Substitutions in an antibody Fv directed at a putative lipoprotein

The target was a putative lipoprotein from Pseudomonadota, or possibly one domain of it.

Target sequence: MRFTSIVAVCTSLILSGCGAWQAVSDTTVNATKAVFYKQVKVLNVDFKARDSLNPDEKQKPLSVVVRVYQLKDRKAFDTATYNDLLKNDKTVLAQDLLDSHGLVLNPGGAASLSQSMQADTQYVAVAVFFRDATIDANWRRVVAKKSLSADDPLKFELFDNELIAATDVPQERPNK

Starting Fv, numbered sequentially along each chain: VH: EVQLQESGPSLVKPSQTLSLTCSVTGVSVSDFRWNWIRKFPGNKFEYMGYIDPLDDIYYNPSLKSRISFTRDTSKNQFYLKLNSVTTEDTATYYCAISSLRIWGAGTTVTVSS VL: DVVMTQSPVSLPVSLGDQASISCRSSQSLLDSDGENLLHWFLQKPGQSPKLLIYKASNRYSGVPDRFSGSGSGTDFTFKISRVEAEDLGVYFCFQSLHSPRTFGGGTKLEIK

Co-folded model of the target and the binder:
Amino acid sequence: MRFTSIVAVCTSLILSGCGAWQAVSDTTVNATKAVFYKQVKVLNVDFKARDSLNPDEKQKPLSVVVRVYQLKDRKAFDTATYNDLLKNDKTVLAQDLLDSHGLVLNPGGAASLSQSMQADTQYVAVAVFFRDATIDANWRRVVAKKSLSADDPLKFELFDNELIAATDVPQERPNK
Amino acid sequence: EVQLQESGPSLVKPSQTLSLTCSVTGVSVSDFRWNWIRKFPGNKFEYMGYIDPLDDIYYNPSLKSRISFTRDTSKNQFYLKLNSVTTEDTATYYCAISSLRIWGAGTTVTVSS
Amino acid sequence: DVVMTQSPVSLPVSLGDQASISCRSSQSLLDSDGENLLHWFLQKPGQSPKLLIYKASNRYSGVPDRFSGSGSGTDFTFKISRVEAEDLGVYFCFQSLHSPRTFGGGTKLEIK
Repeated sequence: MRFTSIVAVCTSLILSGCGAWQAVSDTTVNATKAVFYKQVKVLNVDFKARDSLNPDEKQKPLSVVVRVYQLKDRKAFDTATYNDLLKNDKTVLAQDLLDSHGLVLNPGGAASLSQSMQADTQYVAVAVFFRDATIDANWRRVVAKKSLSADDPLKFELFDNELIAATDVPQERPNK
Repeated sequence: EVQLQESGPSLVKPSQTLSLTCSVTGVSVSDFRWNWIRKFPGNKFEYMGYIDPLDDIYYNPSLKSRISFTRDTSKNQFYLKLNSVTTEDTATYYCAISSLRIWGAGTTVTVSS
Repeated sequence: DVVMTQSPVSLPVSLGDQASISCRSSQSLLDSDGENLLHWFLQKPGQSPKLLIYKASNRYSGVPDRFSGSGSGTDFTFKISRVEAEDLGVYFCFQSLHSPRTFGGGTKLEIK
């Protein structure tokens, strides 16, 4: 009886304390995130190409296909090969793929994408299918949704065989 | 046709600053990544770094405290500056476009008193 | 720094011979896309370097098909099926995966 009474009192205090602490901590963390980070409801992506875009062996610039994906996880995209994404992106990305849009970008041109942000999107991925992937071709980039701005579009510049983020977001490309 | 040409002093004294110019024809310097590479006596190459159209710059860590890159779009040129040179900086210096697919002819710089 | 070791240092040949050059890296050159970021250049006497092979096995534009590259990870090979006089010079491997990017010590292809 003595241990049961102590356990009942300790259990009541522990449950009361644990529940209150957990609820306050989770609510406070979530409220802080909501205050500091505006919700991104629309995916806005801007592309600007230099005249040097996607050159052939004679340095003649060519147009290029760009695809923008909304993903719930980035692993399938990161492990996919260039040909996997070019030829079979929907199958390769499978359950990670929430939305997909393609566009053609001309040398010296610009293009914009404005799409509803999918509810489960965690990552926005961009792939550029350059004709010739030489030594430093940076043909893809992943950006976490949490890094996006609700006020400013996600901006990329393209030159030669390079896809470069023009906004201050983490880079995932090989050593520059 | 893309052509690159390095220019600058052939002789520099120790402790001075080496300044080199790469003059570009056939394309705009603002549209490509531009590299500097040097070749020491004995066929040893060193990749020095690059500057790109967004002013993103990479320096080889071995040179980072002494080296800087700039460009001038109006002259269609880009530049290397290497401070506090020693005899160990004696080399042939090359500029190259993007993936190193086209190189300049090279300019030989000797560091000597 | 990633060390690129070429062998042999000097390769004497007769015209028409097959030539083979080895490049070994101290770290894997296989990137996350499954590409080997290992490239081959030739510097002929009195000339600037020229790109021959990129990403281990792809011939650059205008490069004759007698030149080939193979290998993966840390071990790479460059071959000339039939050496011509215009092929003489110093061959370099170059890696672009790891910072700093580094060159091999070179292999001089010369007449016996």

All structures and binding effects described here were inferred by computation, and none was measured.

The first round changed heavy Pro53 to Asn in CDR-H2, where the proline rested against target Arg50 and Phe159. The result was a large predicted loss, and the starting design remained the incumbent. The variant could not be placed reliably on the target. Proline's ring probably both stiffened the loop and offered Phe159 a nonpolar surface, which a flexible amide would do poorly.

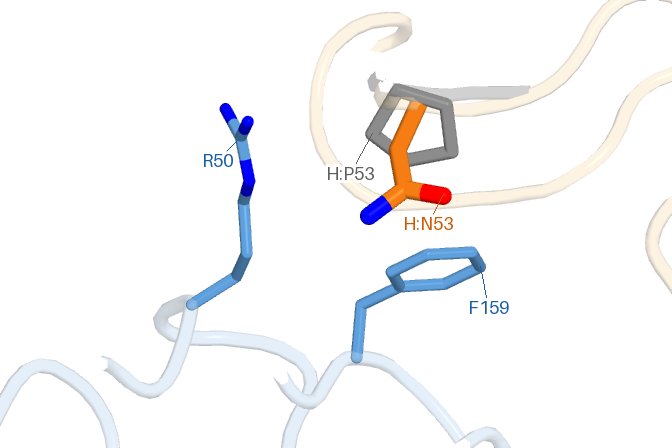
Heavy Pro53 to Asn, laid onto the earlier pose near target Arg50 and Phe159, with the old side chain gray, the new one orange and target residues blue. Throughout, dashed lines are the polar contacts of just the one model drawn; some don't hold up in repeat predictions, and the text doesn't count them.

The second round paired heavy Ser99 to Met with light Ser61 to Pro. The CDR-H3 serine hydrogen-bonded to target Thr134 and touched Ile135, while the CDR-L2 serine lay against target Glu57. A large predicted loss followed, with no dependable binding geometry. Methionine adds bulk and lacks a hydroxyl, and proline restricts the backbone, so either could have been responsible.

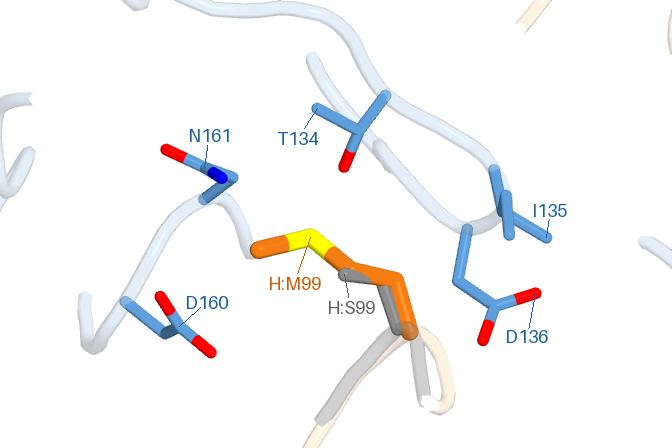
Heavy Ser99 to Met, with target Thr134, Ile135 and Asp136.

Round three tried heavy Arg33 to Thr. This CDR-H1 arginine formed a salt bridge with target Glu162, though it also sat near the like charge of target Arg173. The substitution brought a predicted loss and an uncertain pose. Threonine is short and neutral, and giving up the salt bridge presumably outweighed any relief from repulsion.

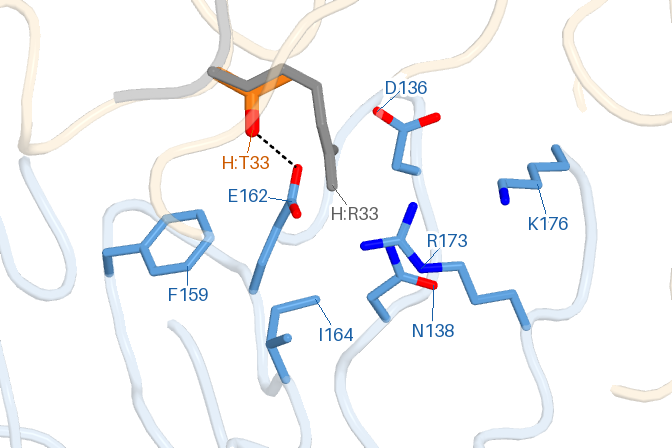
Heavy Arg33 to Thr, with target residues including Glu162 and Arg173.

Round four changed heavy Tyr58 to Gly, removing a CDR-H2 ring that leaned on target Lys176. This gave a predicted gain, and the variant became the incumbent. Glycine made no lasting contact, so the contacts did not explain the result. Lys176 ends the target chain, and a bulky group beside a possibly mobile tail may have been of little use.

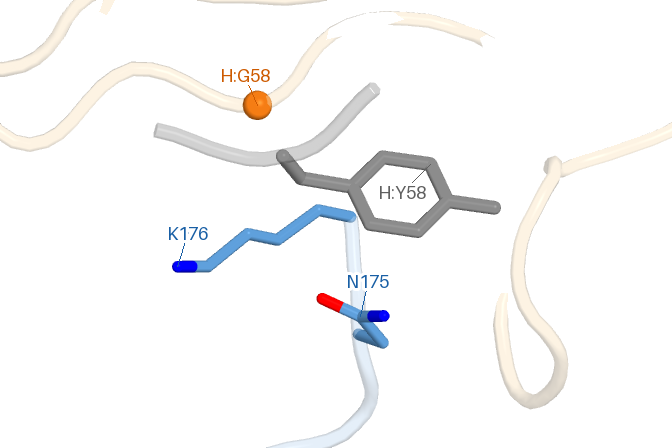
Heavy Tyr58 to Gly, with target Asn175 and Lys176.

In round five the substitution was heavy Asp31 to Glu, in CDR-H1. The aspartate made a backbone hydrogen bond to target Ser52 and lay near the like charge of target Asp51. The outcome was a predicted loss. Glutamate retained both features, formed a salt bridge with target Arg50 and hydrogen-bonded to the Asp51 backbone, while heavy Arg33 gained a bridge to target Asp136. However, heavy Ser30 lost its backbone hydrogen bond to Arg50, suggesting that the longer side chain disturbed the loop's fit.

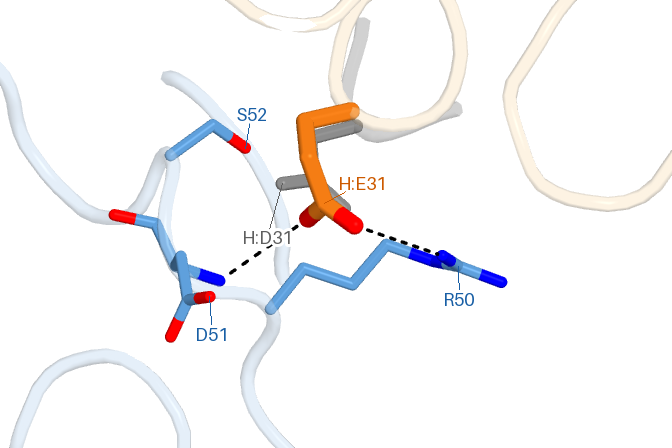
Heavy Asp31 to Glu, with target Arg50, Asp51 and Ser52.

Round six combined heavy Ser30 to Asp with light His98 to Tyr. Ser30 made that backbone bond to target Arg50, whereas His98, in CDR-L3, had no regular partner. Together they produced a large predicted loss, and no pose could be trusted. A further acid near target Asp51 or a larger ring in CDR-L3 might have interfered, but the effects could not be separated.

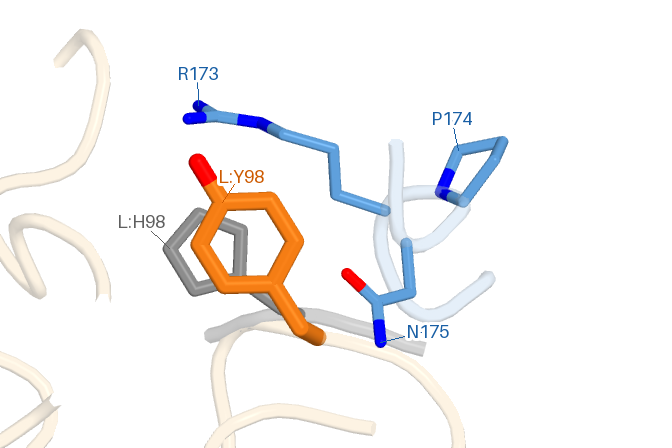
Light His98 to Tyr, with target Arg173, Pro174 and Asn175.

Heavy Phe32 to Arg came in round seven, at a CDR-H1 ring lying against target Ser52 and Asp160. The predicted loss was large, and the complex was left poorly defined. Although arginine might seem a natural partner for aspartate, the site apparently favored a flat, rigid side chain.

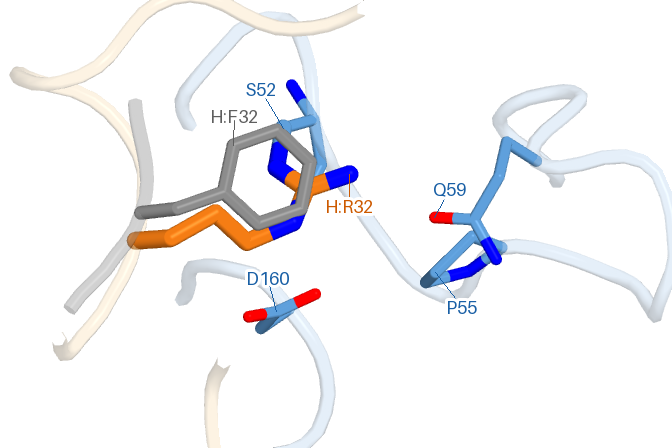
Heavy Phe32 to Arg, with target Ser52, Pro55, Gln59 and Asp160.

Round eight tested light Tyr60 to Lys, at a CDR-L2 position without persistent target contact. It ended in a predicted loss and an unresolved pose. No direct contact accounted for this, though the tyrosine may have supported the antibody's own structure.

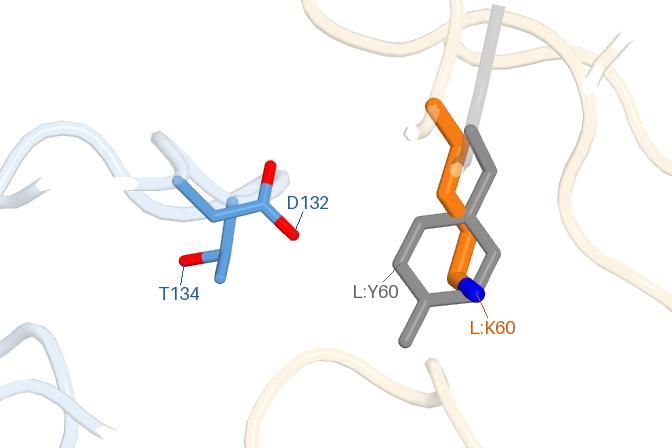
Light Tyr60 to Lys, with target Asp132 and Thr134.

Round nine joined heavy Arg33 to His with light Lys55 to Met. The arginine still bridged to target Glu162, and the CDR-L2 lysine only grazed target Ala133, Thr134 and Ala137. The pair incurred a large predicted loss, with no reliable placement. Histidine, like threonine earlier, lacks arginine's reach and dependable charge, but the light-chain substitution may also have contributed.

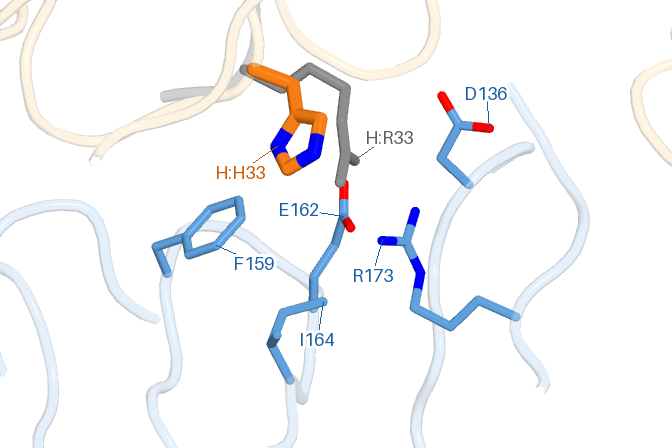
Heavy Arg33 to His, laid onto the earlier pose near target Glu162 and Arg173.

Round ten altered neighbors in CDR-L1, light Ser32 to Lys and light Asp33 to Ala. The serine brushed target Asp78, and the aspartate formed a salt bridge with target Arg140. A predicted gain made this variant the incumbent. Lys32 lay near the like charge of target Arg74, Ala33 lightly touched target Asp78 through Thr81 and Arg140, and light Tyr54 lost a hydrogen bond to the target Ala133 backbone. These contacts offered no clear explanation. A more positive loop may have suited the area around Asp78, but neither substitution was tested alone.

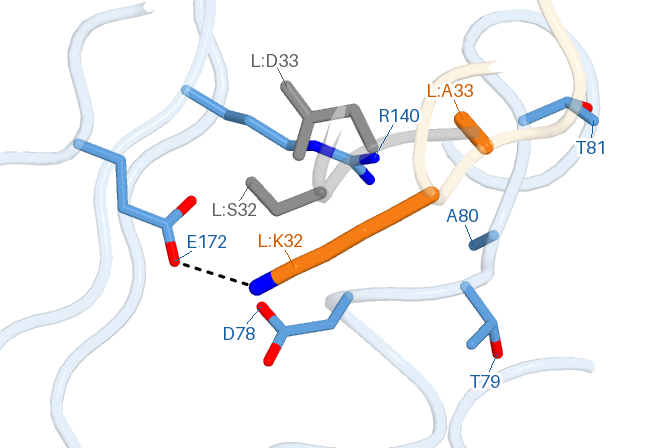
Light Ser32 to Lys and light Asp33 to Ala, with target residues including Asp78, Thr79 and Arg140.

Round eleven applied heavy Asp31 to Glu to the new incumbent, in which the aspartate touched target Arg50 and Ser52 and kept its backbone bond to Ser52. Again there was a predicted loss. Glutamate once more bridged to Arg50 and bonded to the target Asp51 backbone, and heavy Ser30 once more lost its bond to Arg50. Heavy Ser99 also traded its hydrogen bond with target Thr134 for simple contact. The added salt bridge seemingly did not repay the rearrangement.

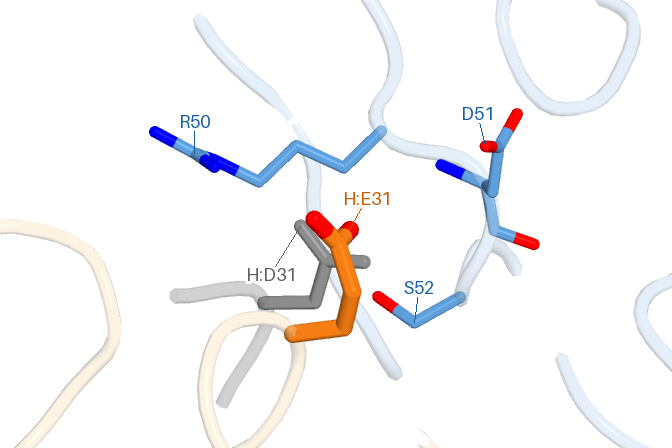
Heavy Asp31 to Glu, with target Arg50, Asp51 and Ser52.

In round twelve, heavy Asp31 to Ser accompanied light Ser99 to His. The aspartate had the same contacts, and the CDR-L3 serine skimmed target Asn175 and Lys176. This combination showed a large predicted loss. Heavy Ser31 hydrogen-bonded to target Asp51 and Ser52 but no longer lay against Arg50, light His99 pressed on Lys176, and heavy Ser99 lost its bond to target Thr134. Removing the acid beside Arg50 or crowding the target's tail could each have been costly.

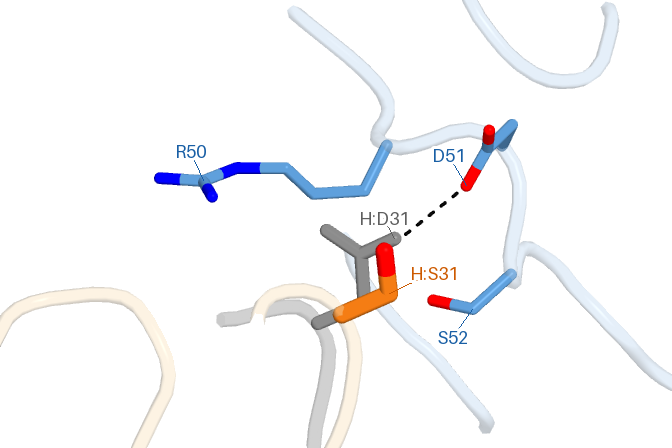
Heavy Asp31 to Ser, with target Arg50, Asp51 and Ser52.

Round thirteen returned to heavy Phe32 to Arg, with the ring still against target Ser52 and Asp160. It too registered a predicted loss. This time arginine kept both contacts and hydrogen-bonded to target Gln59, but formed no salt bridge with Asp160. New bonds linked heavy Pro53 to target Arg50 and heavy Arg101 to target Asn161, while that between heavy Ser99 and target Thr134 disappeared. Extra polar contacts apparently could not replace the ring's fit.

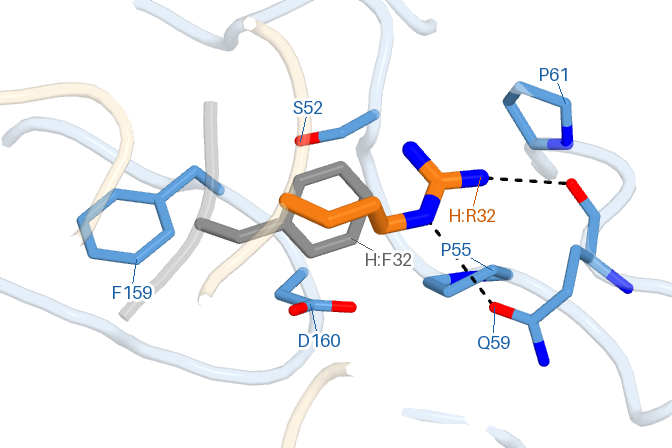
Heavy Phe32 to Arg, with target residues including Ser52, Gln59 and Asp160.

Round fourteen changed light Tyr54 to Leu, a framework position resting on target Thr134. The variant became the incumbent with a predicted gain. Leucine settled against target Ala133. Among heavy residues, Arg33 gained a salt bridge to target Asp136, Tyr50 a hydrogen bond to Arg173 and Asp52 a contact with Phe159, although Ser99 lost its bond to Thr134. The smaller nonpolar side chain may have let the target loop seat better.

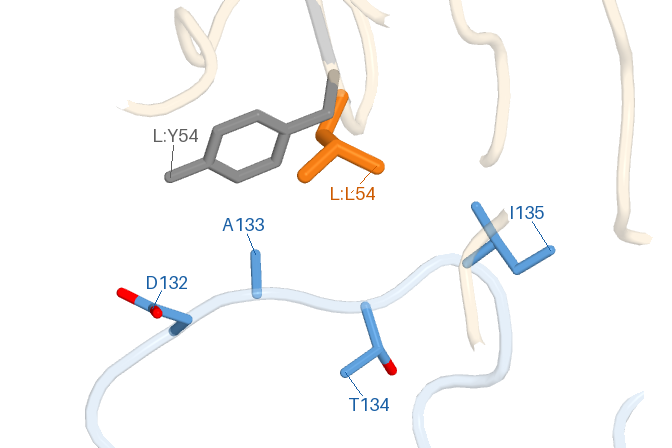
Light Tyr54 to Leu, with target Asp132, Ala133, Thr134 and Ile135.

Round fifteen made the substitution heavy Asp52 to Asn, where the CDR-H2 carboxylate lay against target Phe159. A predicted gain resulted, and the variant replaced the incumbent. Asparagine kept that contact. Heavy Ser99 exchanged a hydrogen bond to the target Ile135 backbone for one to Asp136, heavy Leu100 met Ile135, and light Lys32 met target Asp78. Salt bridges from heavy Arg33 to target Asp136 and heavy Asp56 to target Arg173 were lost. A neutral amide of similar shape was probably easier to bury beside an aromatic ring on an acidic stretch of the target.

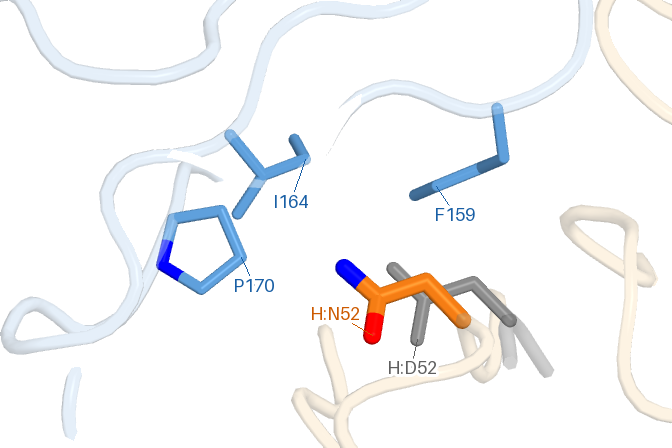
Heavy Asp52 to Asn, with target Phe159, Ile164 and Pro170.

That variant was the best overall, a large predicted gain over the start with a confidently modelled interface. It carried heavy Asp52 to Asn and Tyr58 to Gly, with light Ser32 to Lys, Asp33 to Ala and Tyr54 to Leu.

Final sequence: VH: EVQLQESGPSLVKPSQTLSLTCSVTGVSVSDFRWNWIRKFPGNKFEYMGYINPLDDIGYNPSLKSRISFTRDTSKNQFYLKLNSVTTEDTATYYCAISSLRIWGAGTTVTVSS VL: DVVMTQSPVSLPVSLGDQASISCRSSQSLLDKAGENLLHWFLQKPGQSPKLLILKASNRYSGVPDRFSGSGSGTDFTFKISRVEAEDLGVYFCFQSLHSPRTFGGGTKLEIK

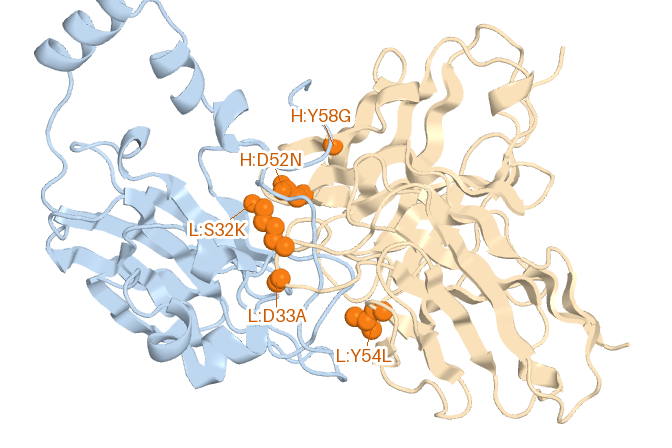
The final complex, with the target pale blue, the antibody pale orange and side chains differing from the start as orange spheres.

The predictions favored nonpolar contact at two target patches. Phe159 and Ile164 were met by neutral heavy Asn52, Pro53 and Leu54. Ile135 was surrounded by heavy Ser99 and Leu100 and light His39, Leu51 and Phe94, with light Leu54 against target Ala133 and Thr134. Long basic side chains answered the target's acids: heavy Arg33 for Glu162, heavy Arg101 for Asp160, light Arg101 for Asp136 and light Lys32 for Asp78, the last beside a small light Ala33. Along target Arg50 to Ser52, the predictions favored keeping heavy Ser30 and Asp31 with their backbone hydrogen bonds, and the ring of heavy Phe32. They disfavored lengthening heavy Asp31, replacing heavy Pro53, Arg33 or light Tyr60 with the residues tried, placing charge at heavy 32 or 52, and keeping tyrosine's bulk at heavy 58 or light 54.